# A nanobody against an Oikopleura BACK domain-containing protein

The target was a BACK domain-containing protein from the tunicate Oikopleura dioica, possibly just one domain of it. The site comprised exposed strands and their adjoining loops, where several glutamates lay among polar and hydrophobic residues.

Target sequence: MRNAKHCLGLYKNQPTSVGCYKWNHQKAETLSATGWIALPDHPKRISDHSLVGLENQSMLLIGGADYGNWGAAQTGIWQLKDENWNQIGELMQANNHGSAIYIGRSIYYFGHVSKAIQRLDFNETEEFQNVEEIGNQRVNNYLPVLFQTVSNYGSH

Starting nanobody: QVQLVESGGGVVQPGRSLRLSCAASGSIFNIGIVGWYRQAPGKQRELVASIVFSDGGLNYADSVKGRFTISRDNSKNTMYLQMNSLKPEDTAVYYCYALKKERRPDGRPYARNYWGQGTQVTVSS

Folding the sequences together gives this model.
Amino acid sequence: MRNAKHCLGLYKNQPTSVGCYKWNHQKAETLSATGWIALPDHPKRISDHSLVGLENQSMLLIGGADYGNWGAAQTGIWQLKDENWNQIGELMQANNHGSAIYIGRSIYYFGHVSKAIQRLDFNETEEFQNVEEIGNQRVNNYLPVLFQTVSNYGSH
Amino acid sequence: QVQLVESGGGVVQPGRSLRLSCAASGSIFNIGIVGWYRQAPGKQRELVASIVFSDGGLNYADSVKGRFTISRDNSKNTMYLQMNSLKPEDTAVYYCYALKKERRPDGRPYARNYWGQGTQVTVSS
Repeated sequence: MRNAKHCLGLYKNQPTSVGCYKWNHQKAETLSATGWIALPDHPKRISDHSLVGLENQSMLLIGGADYGNWGAAQTGIWQLKDENWNQIGELMQANNHGSAIYIGRSIYYFGHVSKAIQRLDFNETEEFQNVEEIGNQRVNNYLPVLFQTVSNYGSH
Repeated sequence: QVQLVESGGGVVQPGRSLRLSCAASGSIFNIGIVGWYRQAPGKQRELVASIVFSDGGLNYADSVKGRFTISRDNSKNTMYLQMNSLKPEDTAVYYCYALKKERRPDGRPYARNYWGQGTQVTVSS
């Protein structure tokens, strides 16, 4: 069974699932006070991606595996904003099972396919600017489970 | 370095069409994504349409689907946005952009966006 922890994130500060259903890897839903509310399907049959909530009322979907293409590791940096999915960037290395940490104006992405550490940089309004490989993960089995932080910069 | 120059903006009546062009010059290799953003007065810049080179994927803002078409002519290093059935809410400065994959002097891979100067589109009766 797929690791469901990669399919949960925050969108507009609500718990949000994307690709959590085994038979519908495109389905997206957000949890309001009155229950789950449908969001637009993600354009790909996606799993093992990372979700990162932004303060600008959007959520990123980073990397993953495309079930519509034999599980191919993805480079995509997708944004859900105004109930619409768009690819806004690409990782330098395709990756899945990623851990992502949002610190300052940067997201640090650690995946399992490529051990490169990839840093995504954003400007003061959380507009995507660039991505860079900044080093390599340690080659061991104790890669820490990184907590996902909601960016405090979006409250500006 | 990549230079991007937009053209084709103007003032048109609702329901009419415009075609925007973006000519790319300079170091245009290793581009991963090309597309258009727009910024209306008092709003943040938003994605309109893009082409992902790696898989040919197309992205469109929901508000323009079915009306706008992004395309490119690689022989001219030019990208186009065909805008049909224009509405007053399409009024904005339109920017073309390109995400280009590069390397730092020490060999580390990175990618960054390059932007054009923008072209004004005004839809009013």

All structures and binding effects here were computed, and only experiments could confirm them. Numbering is sequential along each chain rather than following an antibody scheme.

In the starting model, the nanobody's CDR3 paired backbone to backbone with target Gln129, Val131 and Glu133, while its Arg104 and Arg108 formed salt bridges with target Glu132. All three CDRs converged on target Glu90. Each mutant was compared with its parent, the best design up to that point.

## The surface around target Gly89

Leu99Glu with Arg112Glu, both in CDR3, made predicted binding much weaker. Binder Leu99 had rested against target Gly89, while binder Arg112 only grazed target Gln129 and Asn130. The mutant could not be placed reliably. Extra negative charge plausibly suited this acidic site poorly, though the two mutations could not be separated.

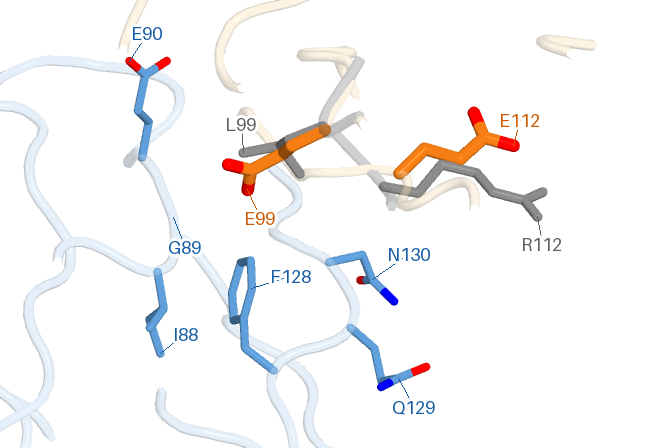
Leu99Glu and Arg112Glu overlaid on the parent's pose near target Gly89, Gln129 and Asn130, with old side chains gray, new ones orange and target residues blue. These views use one predicted model apiece and draw its polar contacts as dashes; some don't hold up in repeat predictions, and the text doesn't count them.

With Ile33Val in CDR1, predicted affinity fell sharply. The isoleucine had covered target Gly89 and Glu90, and the mutant's binding mode was uncertain. Valine is only one carbon smaller, but glycine has no side chain to meet it, so that extra reach may have mattered.

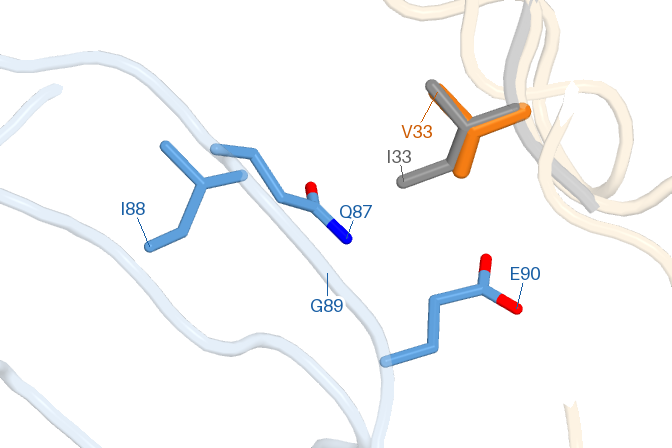
Ile33Val overlaid on the parent's pose beside target Gln87, Gly89 and Glu90.

## The CDR3 strand and its neighbours

Asn113Ile in CDR3 raised predicted affinity, and this mutant became the parent. The asparagine had hydrogen-bonded to the backbone of target Phe128. Isoleucine gave up that bond, lay against target Phe128 and Gln129, and kept the main-chain pairing with Gln129. Nonpolar contact beside the aromatic ring was apparently worth more than the polar bond.

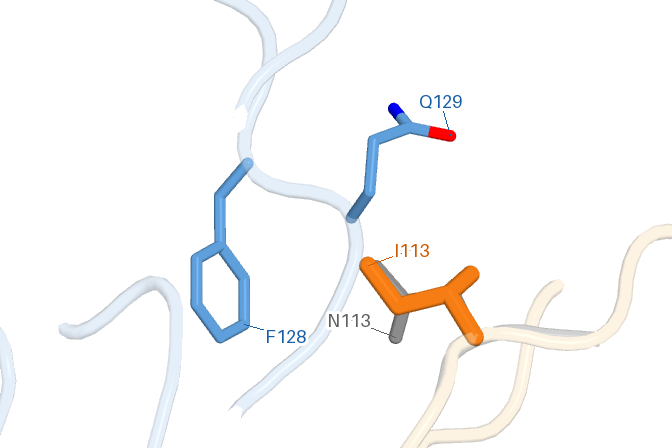
Asn113Ile beside target Phe128 and Gln129.

Tyr110Lys was expected to hurt binding badly. Both the old and new CDR3 side chains leaned on target Glu132, so the contacts did not explain the loss. The lysine made no salt bridge there, despite its complementary charge.

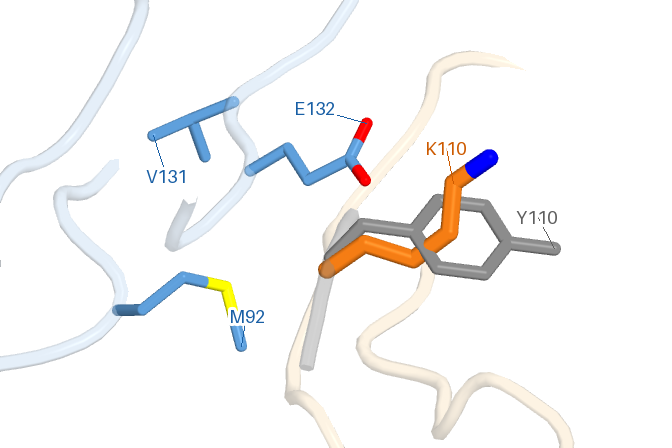
Tyr110Lys with target Met92, Val131 and Glu132.

Leu99Glu paired with Pro109Phe proved far inferior by the score. In the parent, binder Leu99 touched target Gly89, and binder Pro109 sat against target Glu133 with a main-chain hydrogen bond to it. No dependable model of the complex emerged. Suspicion fell again on a carboxylate at position 99, but it was never tested alone.

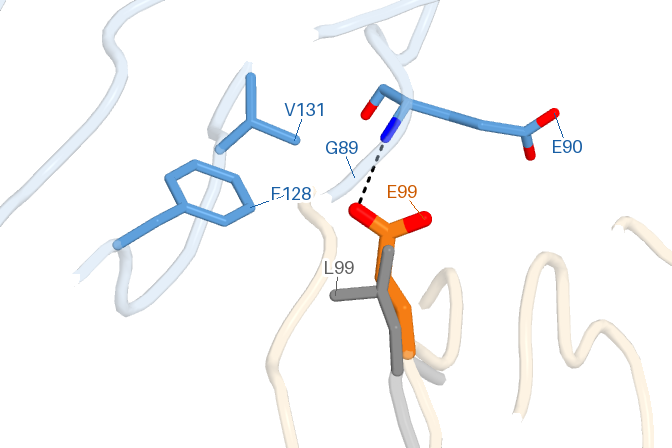
Leu99Glu among target Gly89, Glu90, Phe128 and Val131.

Ile113Leu decreased predicted affinity. Leucine preserved the backbone bond to target Gln129 and the contact with target Phe128, but no longer nestled against Gln129. Since the residues are isomers, shape was the likely cause: isoleucine branches nearer the backbone, which also suits an extended strand.

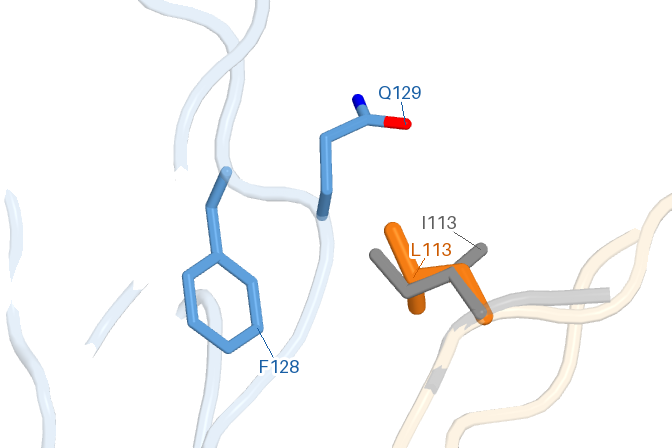
Ile113Leu next to target Phe128 and Gln129.

Combining Ser50Pro in CDR2 with Arg108Thr in CDR3 lowered predicted affinity greatly. Binder Ser50 had only brushed target Gln87, whereas binder Arg108 formed a salt bridge with target Glu132. The mutant's position was unresolved. Proline could have distorted the nanobody's strand, and threonine lacked the charge for the bridge, so either might have been responsible.

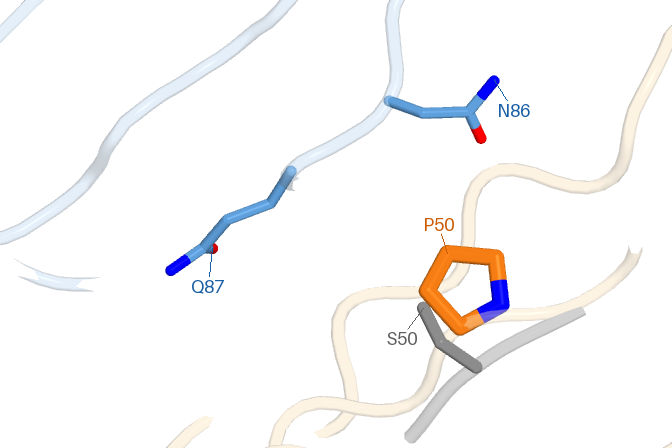
Ser50Pro overlaid on the parent's pose near target Asn86 and Gln87.

Predicted binding was also much weaker for Gly32Asp with Ala111Val. Gly32 in CDR1 had lain at the fringe of target Glu90, and Ala111 in CDR3 had paired with the backbone of target Val131. The new contacts could not be trusted, leaving charge repulsion from the aspartate and crowding by the valine as possible explanations.

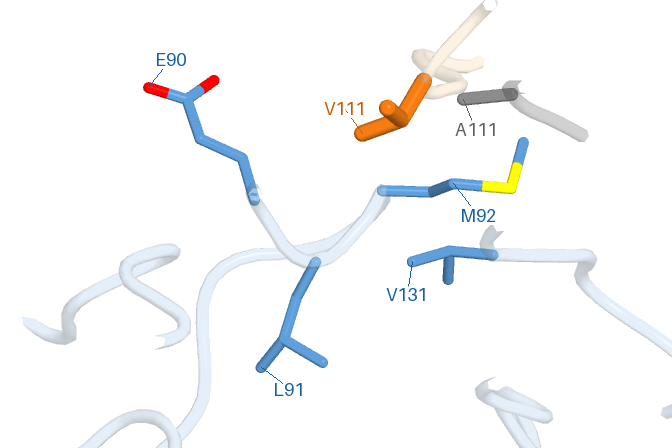
Ala111Val with target Glu90, Met92 and Val131.

## Around target Glu90 and Met92

Lys101Phe in CDR3 caused a steep fall in predicted affinity. The lysine had formed a salt bridge with target Glu90 while lying along target Met92, and the mutant found no convincing placement. Phenylalanine might suit a methionine, but it offered the carboxylate no hydrogen-bond donor.

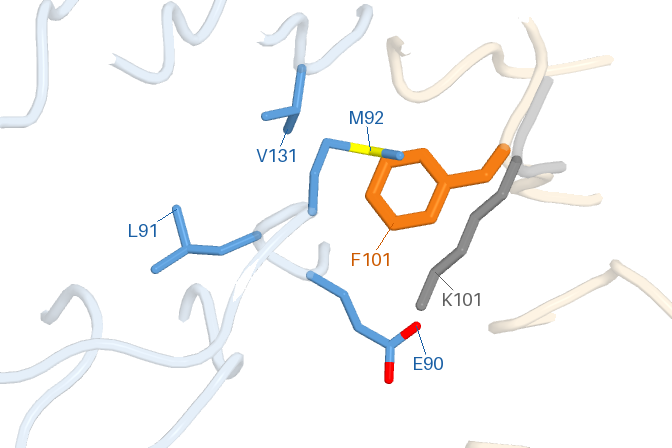
Lys101Phe overlaid on the parent's pose beside target Glu90 and Met92.

Asn59Leu with Lys101Met was far inferior by the score. Asn59 in CDR2 had contacted target Asn86 and Gln87, hydrogen-bonding to the latter's backbone. Neither replacement could supply its predecessor's polar interaction, including the bridge to target Glu90. The complex was too uncertain to read, and neither mutation could be singled out.

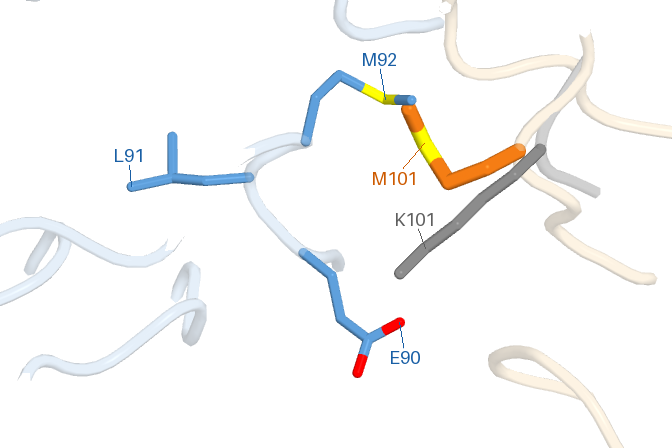
Lys101Met overlaid on the parent's pose near target Glu90, Leu91 and Met92.

Lys101His increased predicted affinity and was carried forward. Histidine replaced the salt bridge to target Glu90 with a hydrogen bond and stayed against target Met92. Elsewhere, binder Ala111 reached Met92 and binder Arg108 bonded to the backbone of target Glu133, while binder Tyr60 and Lys65 lost hydrogen bonds to target Asn86 and Asn84, respectively. Position 101 thus seemed to need a donor rather than a full charge.

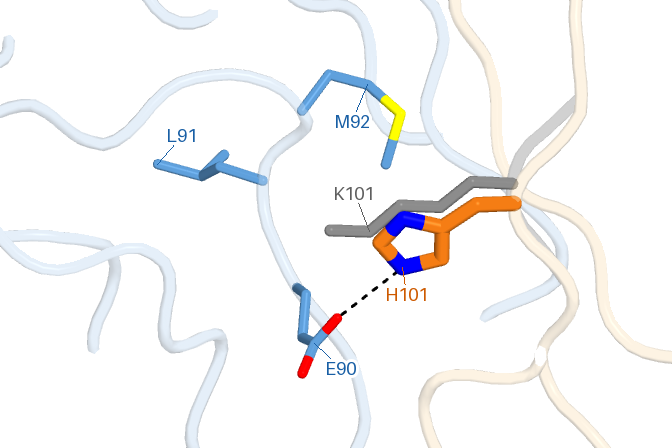
Lys101His beside target Glu90, Leu91 and Met92.

His101Arg with Ala111Gly left predicted affinity essentially unchanged, so the parent was retained. Arginine restored the salt bridge to target Glu90 and bonded to the backbone of target Leu91 and Met92, and binder Leu99 also came against Glu90. Glycine kept the pairing with target Val131 but lost alanine's contact with Met92. Gains and losses may have cancelled.

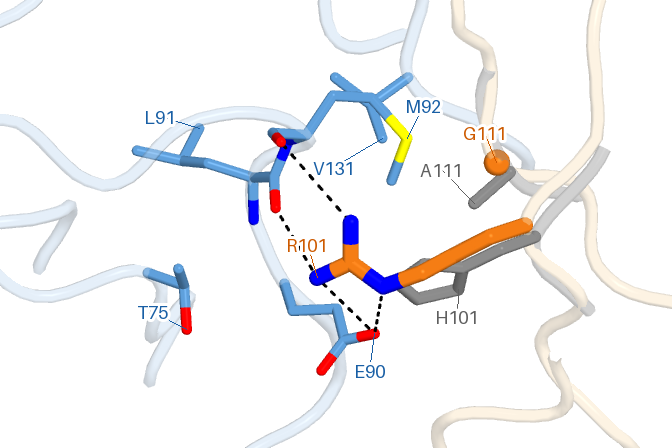
His101Arg and Ala111Gly with target Glu90, Leu91, Met92 and Val131.

Gly32Arg made predicted binding weaker. Where glycine had scarcely reached target Glu90, arginine formed a salt bridge. However, binder Ile33 lost contact with Glu90 and binder Leu99 with target Gly89. In the framework, binder Gln44 traded target Lys81 for Thr125, and the bonds from binder Tyr60 and Lys65 returned. The new bridge may have cost more in central packing than it supplied.

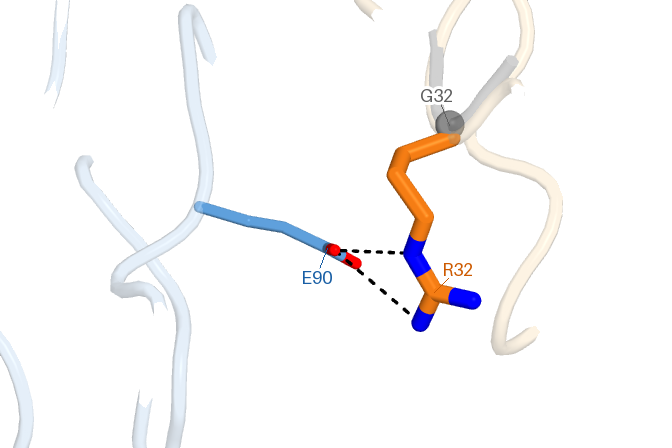
Gly32Arg beside target Glu90.

Ser54Glu in CDR2 was expected to hurt severely. The serine had hydrogen-bonded to target Glu90, and glutamate put a like charge beside it instead, making repulsion the probable cause. Binder Leu99 gained contact with Glu90, while binder Ile113 slipped off target Gln129.

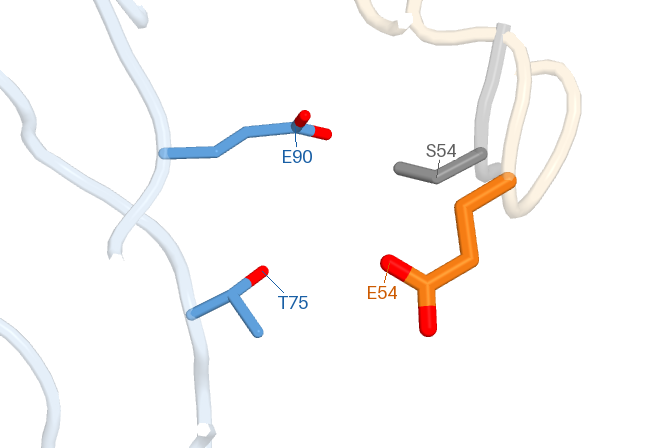
Ser54Glu near target Thr75 and Glu90.

## Where CDR3 spans the target strands

For Ala111Met with Arg112Glu, predicted affinity dropped steeply. Binder Ala111 had fitted against target Met92 while pairing with target Val131, and binder Arg112 was marginal to target Gln129 and Asn130. Without a credible placement, crowding at position 111 could not be distinguished from the charge reversal at 112.

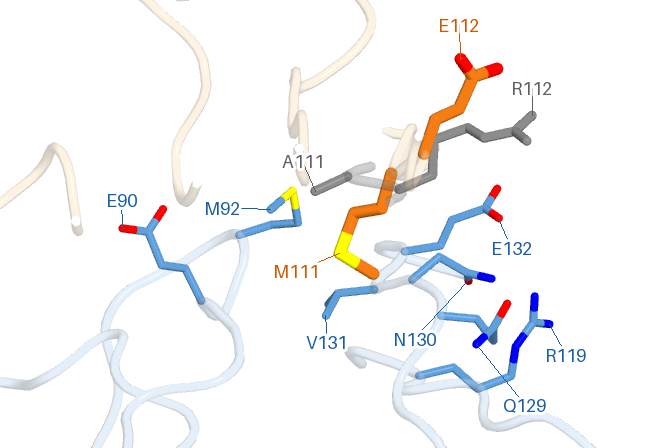
Ala111Met and Arg112Glu overlaid on the parent's pose near target Met92, Gln129, Asn130 and Val131.

Leu99Phe with Pro109Lys made predicted binding stronger, and both mutations were kept. Leucine had touched only target Gly89, whereas phenylalanine also reached target Glu90, Met92, Phe128 and Val131. Lysine retained proline's contacts with target Met92 and Glu133 and added a hydrogen bond to Glu133 from its own backbone, which in proline has no amide hydrogen. Binder His101 settled against Glu90, although binder Arg45 lost its salt bridge to target Glu127. Filling the hydrophobic patch was an attractive explanation, but neither mutation was tested alone.

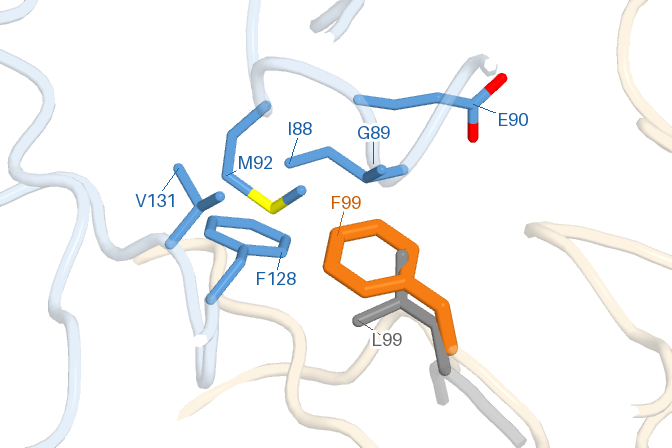
Leu99Phe among target Gly89, Glu90, Met92, Phe128 and Val131.

## What the target asks of a binder

The best design carried Leu99Phe, Lys101His, Pro109Lys and Asn113Ile, all in CDR3. Its predicted binding was much stronger than that of the starting nanobody, and its interface was confidently modelled.

Final nanobody: QVQLVESGGGVVQPGRSLRLSCAASGSIFNIGIVGWYRQAPGKQRELVASIVFSDGGLNYADSVKGRFTISRDNSKNTMYLQMNSLKPEDTAVYYCYAFKHERRPDGRKYARIYWGQGTQVTVSS

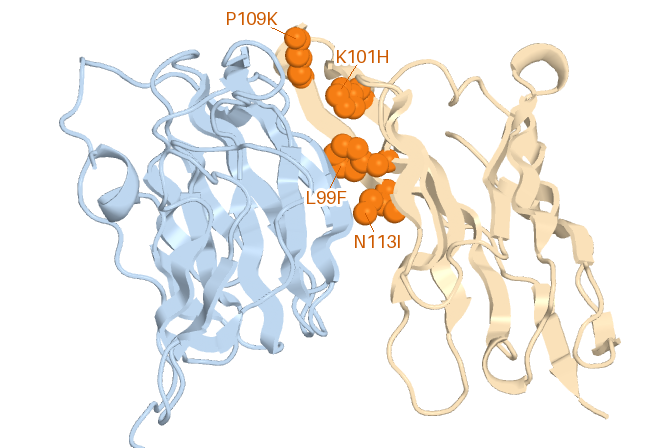
The final complex, with the target pale blue, the binder pale orange and the side chains that differ from the start as orange spheres.

The predictions favored a CDR3 paired along the backbone of target Gln129, Val131 and Glu133, with well-fitted nonpolar side chains nearby. In the binder, that meant isoleucine at 33 over target Gly89, isoleucine at 113 against target Phe128, and tyrosine at 110. Phenylalanine at 99 and lysine at 109 were favored as a pair. A small residue at 111 looked safest, though larger ones were tried only in combination.

Target Glu90 was best served by hydrogen-bond donors, namely binder Ser54 and His101. The final model also retained salt bridges from binder Arg104 and Arg108 to target Glu132, and from binder Asp55 to target Lys44.

The predictions argued against acidic residues near target Glu90, a purely nonpolar side chain at binder position 101, and even conservative swaps of the two isoleucines. Nor did they reward positive charge for its own sake: despite the acidic surface, arginine at binder position 32 and lysine at 110 both lowered predicted affinity.